# Shaping a minibinder against a haloacid dehalogenase

An isoleucine hangs at the very end of the target chain, its greasy side chain just beyond a run of charged residues. It marks one edge of a largely helical site on a haloacid dehalogenase from the Patescibacteria group.

Target sequence: MKRPRVFAQIQKKYQAQSQARRELIARSNEALSKSKRAIFSLHRNDLKEAAEHLAHAAKQFDSVEKTIRVIPELKEEGSYHAALEEYAEARLFEGYLTTKKIVTLESRANEPSVYLAGLCDATGEMVRYATRQVTLGHPEVVSEVQDVVAMIIEFLLDLDLTGYLRNKFDQAKKNLSHLEQMTYDLAIRRRDGI

Starting 86-residue minibinder: MTREEKIRYIERAYKRFLRRMRRELRRRRRRRSDSDDGSSSDSTRRFIRRARRTANALKILLYFIKRADPEDFEWYADEFLAALNQ

Predicted complex (target, then binder):
């Protein structure tokens, strides 16, 4: 009994899609890794190194997006979404460090769930930035960061977030509370001794 | 070194820092009391400002060290130790 010709056709298509999926996951993980390295470089004020890491991540996303145009189902891969979120976080943090404002991102990072997750996570990086500025003798930065994070929280309140994004938002609210505590502690310490 | 052990180490380092700063302040106040020199008074004011700034930074970092998620813990701990050794 001979196999139907359609069996070989299905096998070939399935194997091509499986290979594309594995490659997309690998490139997404590389983009995630480079985005994390960029955030590390940003905290060390190495903007050039951070930009190089983010450019590398963008090249990985360019390749992944070509694959998704051919196999749209791959857009739903968790590793791809996680990499986009970290990239958005890194780009928002970079934008804040260079402009002191929340910047517009390229279209890949402006999908609402990606942008909002990245925005929430960027508040954590902004708290770390504020703590480092205190160690460098710039405690006034705490109130500057607090003002921007408070604006972000006010915006997120308007969205009535649920699920995954609500968890991210709850963490961002804690970050605002941390900035408020820092501001209070710094005010009290001006009057107290060692 | 476990996270809990590192936190205890950092807490002890913070207490040692505060003790060192208090000893140095007492030493500067004794020297100022024995001297009618305005330069000594300016030096003491600068010391107090620098010591207070460092102490505030260390306390804030310790707050986060005790509360940070595992991914942030090492960053705050490293910042603490760097600030301590300034």
């Amino acid at each position: 009994m001979k196999r139907p010709r359609v069996f070989a056709q299905i096998q070939k298509k399935y194997q091509a899609q499986s290979q594309a999926r594995r490659e997309l996951i690998a490139r997404s993980n590389e983009a995630l890794s480079k985005s994390k390295r960029a955030i590390f470089s940003l905290h060390r004020n190495d903007l050039k190194e951070a930009a190089e890491h983010l450019a590398h991540a963008a090249k990985q996303f360019d390749s992944v997006e070509k694959t998704i145009r051919v196999i749209p189902e791959l857009k739903e891969e968790g590793s791809y979404h996680a990499a986009l979120e970290e990239y958005a976080e890194a780009r928002l943090f970079e934008g804040y460090l260079t402009t002191k404002k929340i910047v517009t991102l390229e279209s890949r990072a402006n999908e609402p769930s990606v942008y909002l997750a990245g925005l929430c996570d960027a508040t954590g990086e902004m708290v770390r930035y504020a703590t480092r500025q205190v160690t460098l003798g710039h405690p006034e930065v705490v109130s500057e960061v607090q003002d921007v994070v408070a604006m972000i929280i006010e915006f997120l309140l308007d969205l009535d977030l649920t699920g995954y994004l609500r968890n991210k938002f709850d963490q961002a609210k804690k970050n605002l509370s941390h900035l408020e505590q820092m501001t209070y502690d710094l005010a009290i310490r001006r009057r107290d001794g060692i | 070194m476990t996270r809990e052990e590192k936190i205890r180490y950092i807490e002890r380092a913070y207490k040692r820092f505060l003790r060192r700063m208090r000893r140095e302040l007492r030493r500067r106040r004794r020297r100022r009391s024995d001297s009618d020199d305005g330069s000594s008074s300016d030096s003491t004011r600068r010391f107090i400002r620098r010591a207070r700034r460092t102490a505030n930074a260390l306390k804030i970092l310790l707050y986060f060290i005790k509360r940070a998620d595992p991914e942030d813990f090492e960053w705050y701990a490293d910042e603490f130790l760097a600030a301590l050794n300034q």

All structures and binding effects here come from calculation, with no measurement behind them. Each candidate is compared with the parent sequence, the best design up to that point.

## Candidate 1

What does p.Leu61Trp do in the binder's second helix?

Prediction: a loss. Leu61 rests against target Thr135, whereas the tryptophan version finds no reliable binding position. The double ring is probably too bulky here, and leucine stays.

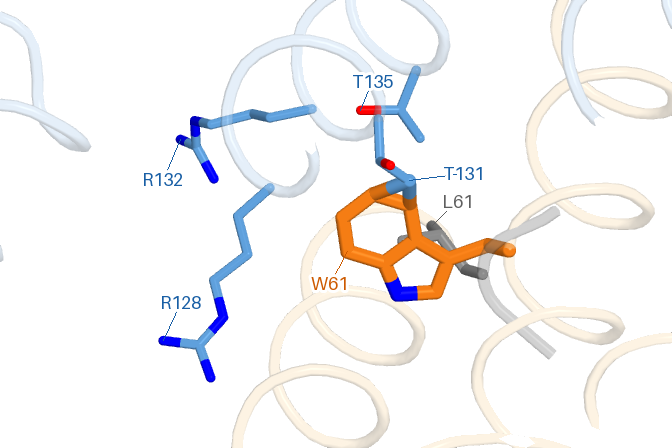
The p.Leu61Trp edit near Thr131 and Thr135, with the old side chain gray, the new one orange and target residues blue. Dashes in these pictures mark polar contacts in a single prediction; only those that persist from model to model count as bonds in the text.

## Candidate 2

How does p.Leu18Trp fare in the first helix?

Prediction: essentially no change. Leu18 only grazes the target's terminal Ile194, and tryptophan packs against it. However, contacts with target Val134, Leu186 and Thr131 disappear elsewhere, perhaps cancelling the benefit. The edit is dropped.

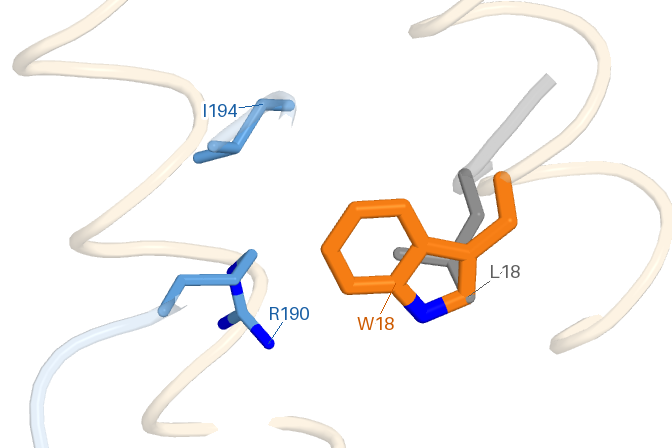
The p.Leu18Trp edit beside target Arg190 and Ile194.

## Candidate 3

Does shortening the binder's last side chain, p.Gln86Asn, matter?

Prediction: no real difference. Glutamine brushes target Thr135, while asparagine makes no lasting contact. Binder Glu79 adds packing against target Arg132, but the parent sequence stands.

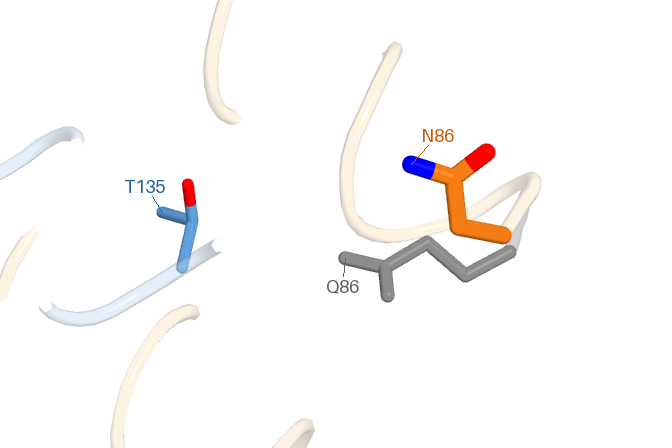
The p.Gln86Asn edit near target Thr135.

## Candidate 4

What follows from p.Phe64Met in the second helix?

Prediction: a large gain. Phe64 lies against target Val127, Thr131, His178 and Met182, and methionine keeps all but Thr131. Binder Arg67 now reaches His178, while Lys59 stops packing against target Arg189. A flexible hydrophobic chain may fit between these helices more comfortably than a rigid ring. This becomes the parent sequence.

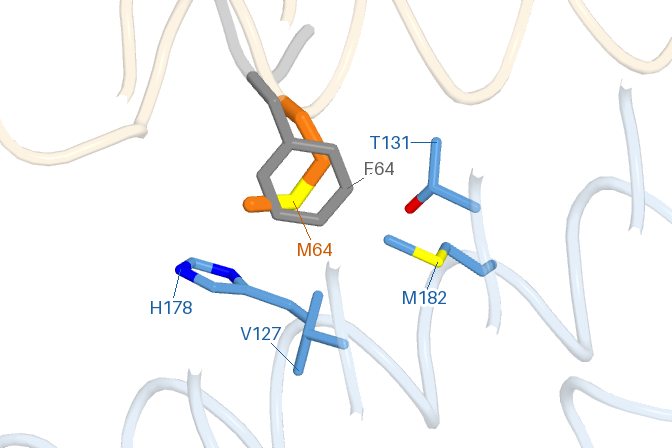
The p.Phe64Met edit among target Val127, Thr131, His178 and Met182.

## Candidate 5

What if p.Arg53Asn removes a positive charge from the second helix?

Prediction: about level. Arg53 leans on Gly137 in a target loop, and asparagine lets go. Binder Asn56 gains a hydrogen bond to target Arg189 and Lys59 packs there again, possibly compensating. Arginine remains.

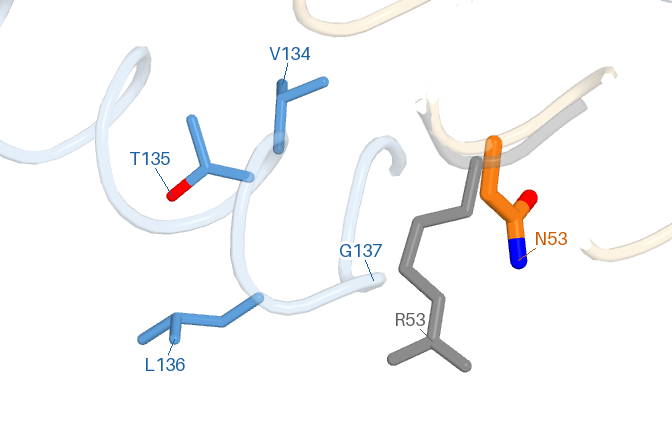
The p.Arg53Asn edit near target Leu136 and Gly137.

## Candidate 6

One turn along, what comes of p.Ala57Tyr?

Prediction: a large loss. Alanine's methyl group sits against target Val134 and Thr135; with tyrosine, no dependable complex emerges. The helices probably approach too closely to admit a ring, so the edit is discarded.

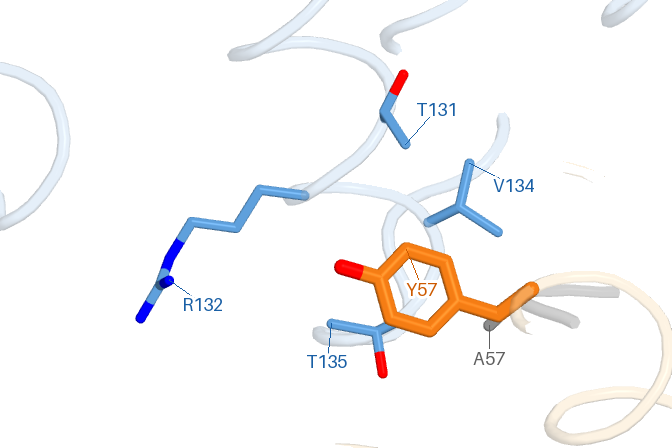
The p.Ala57Tyr edit facing target Val134 and Thr135.

## Candidate 7

Does swapping isomers in the second helix, p.Ile48Leu, register?

Prediction: a gain. Ile48 has no stable partner on the target, but leucine packs against Ile194. Branching farther from the backbone may let it reach that hydrophobic side chain, and leucine also tends to suit helices. Leu48 joins the parent sequence.

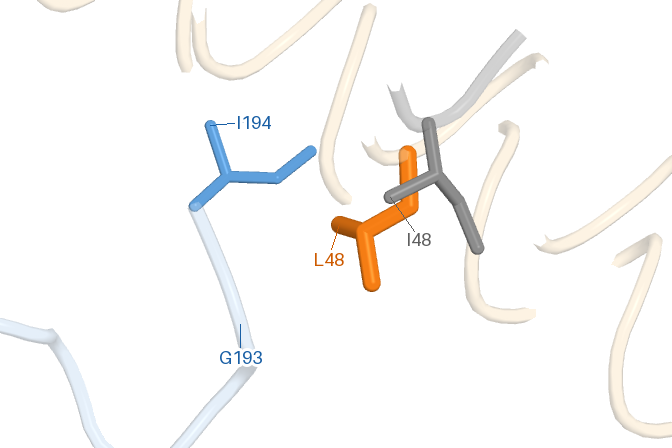
The p.Ile48Leu edit beside target Gly193 and Ile194.

## Candidate 8

How does an acid in the second helix, p.Asn56Asp, perform?

Prediction: no appreciable shift. Both residues pack against target Leu186, and aspartate adds a salt bridge to Arg190. Around the target's tail, binder Arg22 switches backbone partners, Arg52 engages Ile194 and Ala51 releases it. An exposed salt bridge may barely repay the cost of displacing water. Asparagine stays.

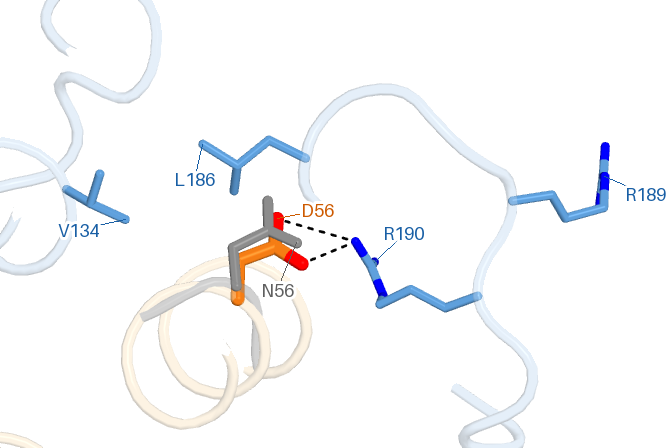
The p.Asn56Asp edit near target Leu186, Arg189 and Arg190.

## Candidate 9

What do p.Ala57Gly, p.Ile60Val and p.Arg67His do together along the second helix?

Prediction: a gain. Gly57 retains only light contact with target Val134 and Thr135, and His67 merely skims His178, where arginine packed. Val60 keeps isoleucine's partners: Thr131, Val134, Met182 and Leu186.

Meanwhile, binder Arg53, Leu61 and Tyr63 pick up target Leu136, Thr135 and Met182, respectively. Smaller side chains may let the helix settle closer, though no single edit can be credited. All three are carried forward.

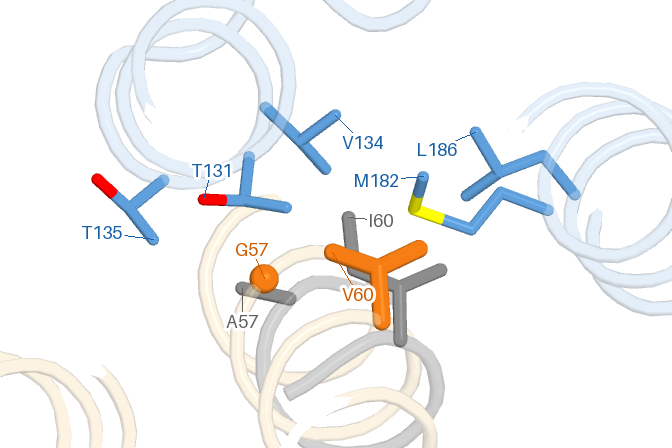
The p.Ile60Val and p.Ala57Gly edits facing target Thr131, Val134, Thr135, Met182 and Leu186.

## Candidate 10

What about p.Ala55Gly and p.Tyr63Phe in the second helix, with p.Asp69Ser in the following loop?

Prediction: much the same. Position 55 still grazes target Arg189, and Ser69 gives up faint contacts with Gln171 and Lys174. Phe63 keeps His178 and Gln181 but loses Met182 and, lacking a hydroxyl, the hydrogen bond to His178. That bond seems dispensable, although new contacts from binder Leu18 and Arg52 could mask a cost. None of these edits is kept.

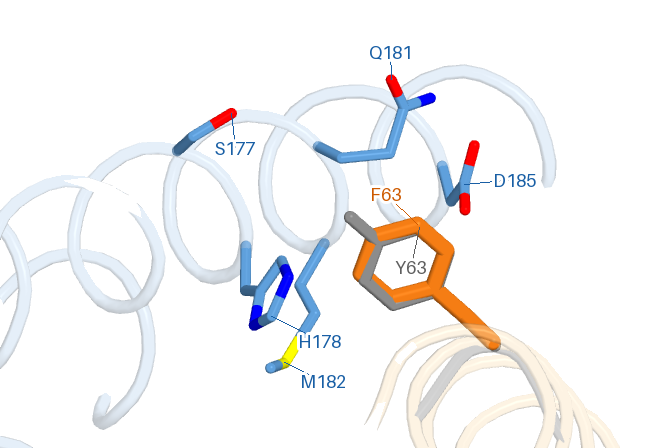
The p.Tyr63Phe edit beside target His178, Gln181 and Met182.

## Candidate 11

Is anything altered by p.Ser40Asp, early in the second helix?

Prediction: effectively unchanged. Neither residue holds any contact with the target, so the added charge probably just faces water. The parent sequence keeps serine.

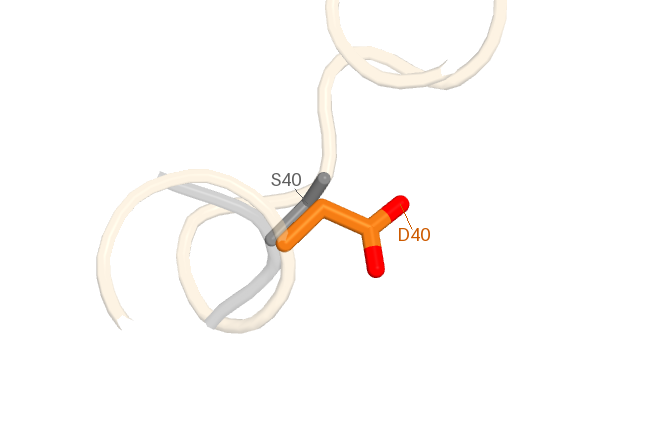
The p.Ser40Asp edit, with no target residue near enough to draw.

## Candidate 12

Where does p.Tyr63Trp lead?

Prediction: a large loss. Tryptophan still meets target His178 and Gln181 but surrenders the hydrogen bond and Met182. Phenylalanine did likewise in a candidate that held level, so bulk is the likelier culprit. Despite new contacts elsewhere, binder Arg22 and Leu25 release target Ile194 and Arg53 leaves Leu136, suggesting a disturbed fit. Tyrosine is retained.

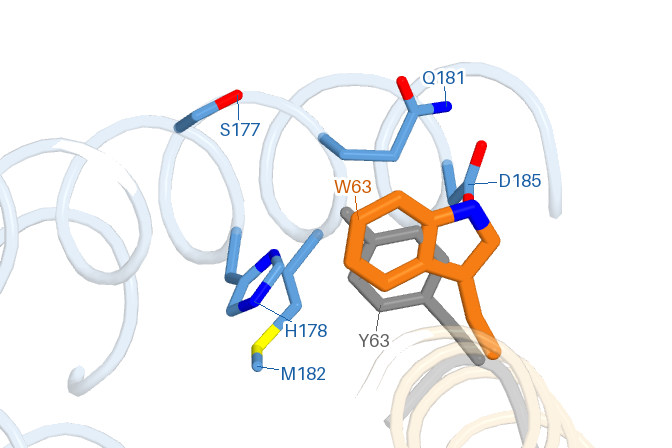
The p.Tyr63Trp edit beside target His178, Gln181 and Met182.

## Candidate 13

Does p.Asn56Asp behave differently in the current parent sequence?

Prediction: again no clear change. Packing against target Leu186 persists, but aspartate now sits near the like-charged Asp192, which forms a salt bridge with binder Lys59. Hydrogen bonds to the tail reshuffle, and binder Leu25 loses Ile194. These effects may offset one another; the edit is set aside.

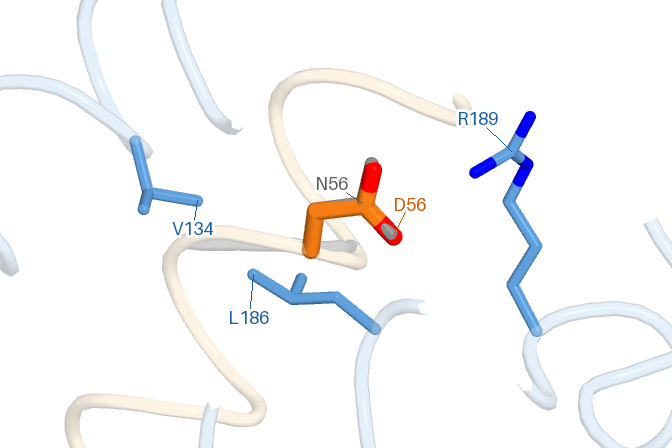
The p.Asn56Asp edit near target Val134, Leu186 and Arg189.

## Candidate 14

What happens with p.Leu25Phe in the first helix, p.Asp69Trp in a loop and p.Tyr76Asp in the third helix?

Prediction: a large loss. In the parent sequence, Leu25 packs against target Ile194, Asp69 lightly meets Gln171 and Lys174, and Tyr76 covers Arg128 and Thr131. The candidate has no trustworthy docked arrangement. Losing tyrosine's broad ring could be responsible, but so could either added ring. All three edits are rejected.

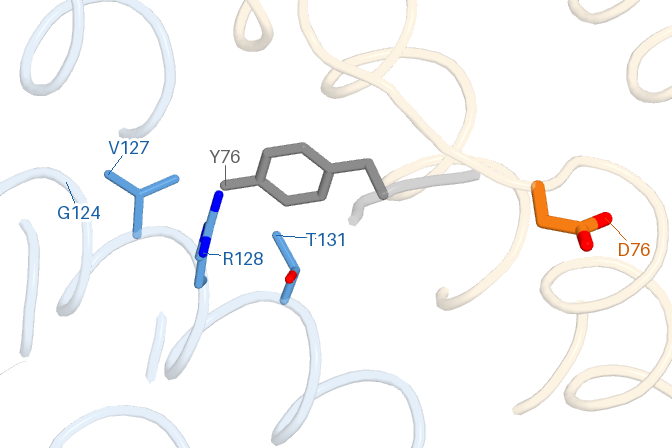
The p.Tyr76Asp edit near target Arg128 and Thr131, with the variant laid onto the earlier design's pose.

## Candidate 15

What is the effect of p.Ala68Asn, in the loop after the second helix?

Prediction: a loss. Alanine skims target His178, while asparagine skims both His178 and Gln171. Hydrogen bonds from binder Arg22 and Arg52 rearrange at the target's tail. These contacts do not explain the decline. Alanine stays.

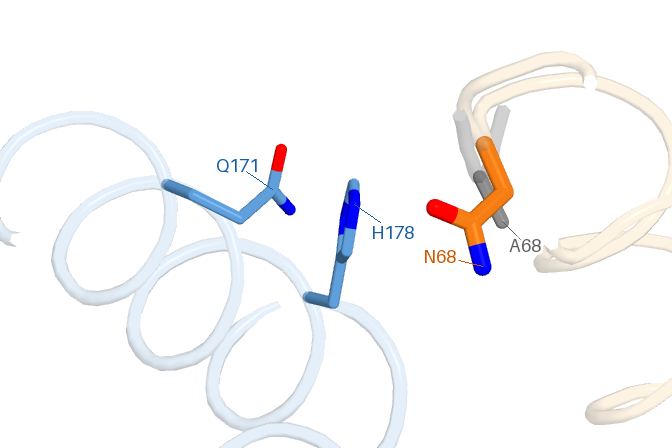
The p.Ala68Asn edit near target Gln171 and His178.

## Candidate 16

How do p.Gly57Ile, p.Tyr63His and p.Tyr76Gln fare across the second and third helices?

Prediction: a large loss. The binder shifts position. Ile57 grazes target Arg132 instead of Val134 and Thr135, His63 leaves the His178 patch and only brushes Arg128, and Gln76 trades Arg128 and Thr131 for Phe40. Binder Arg53, Asn56 and Val60 also lose contacts. Crowding at 57 would fit Candidate 6, but replacing either tyrosine could contribute. The parent sequence stands.

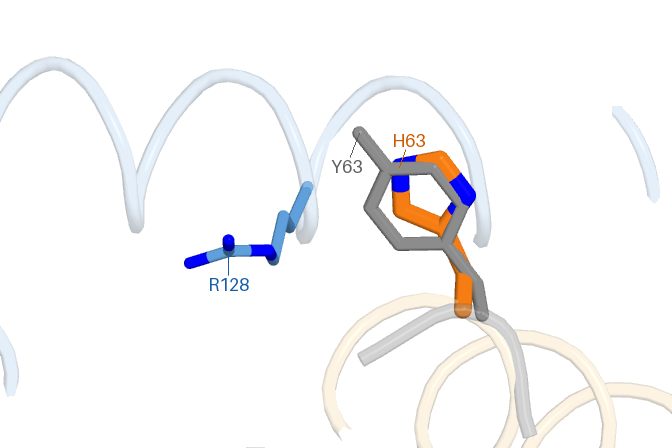
The p.Tyr63His edit near target Arg128, with the old binder laid onto the new pose.

## What this target wants

The best design is Candidate 9, carrying p.Ile48Leu, p.Ala57Gly, p.Ile60Val, p.Phe64Met and p.Arg67His. It shows a large predicted gain over the start, and its interface is modelled with confidence.

Final sequence: MTREEKIRYIERAYKRFLRRMRRELRRRRRRRSDSDDGSSSDSTRRFLRRARRTANGLKVLLYMIKHADPEDFEWYADEFLAALNQ

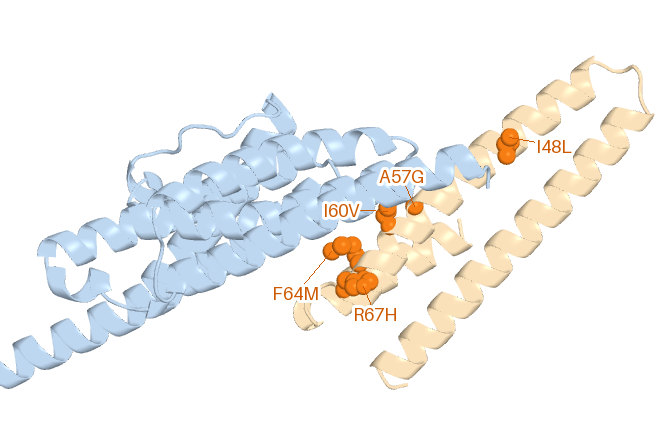
The final complex, with the target pale blue, the binder pale orange and side chains that differ from the start as orange spheres.

The predictions favor a compact, mostly hydrophobic face on the binder's second helix. That means a tiny residue at 57, valine at 60 against target Thr131, Val134, Met182 and Leu186, and leucine at 61 against Thr135. Flexible methionine suits 64, beside Val127, His178 and Met182, while a single aromatic ring such as tyrosine's suits 63.

At one edge, the predictions favor hydrophobic cover for target Ile194, with binder Leu48 joining Met21, Leu25 and Ala51. At the other, binder Asp72 and Glu79 form salt bridges with target Arg128 and Arg132, while Trp75 and Tyr76 lie against Arg128, though none of these four is tested alone.

The predictions argue against large rings at 57 and 61, tryptophan at 63 and asparagine at 68, and they offer no reward for an extra acid at 40 or 56.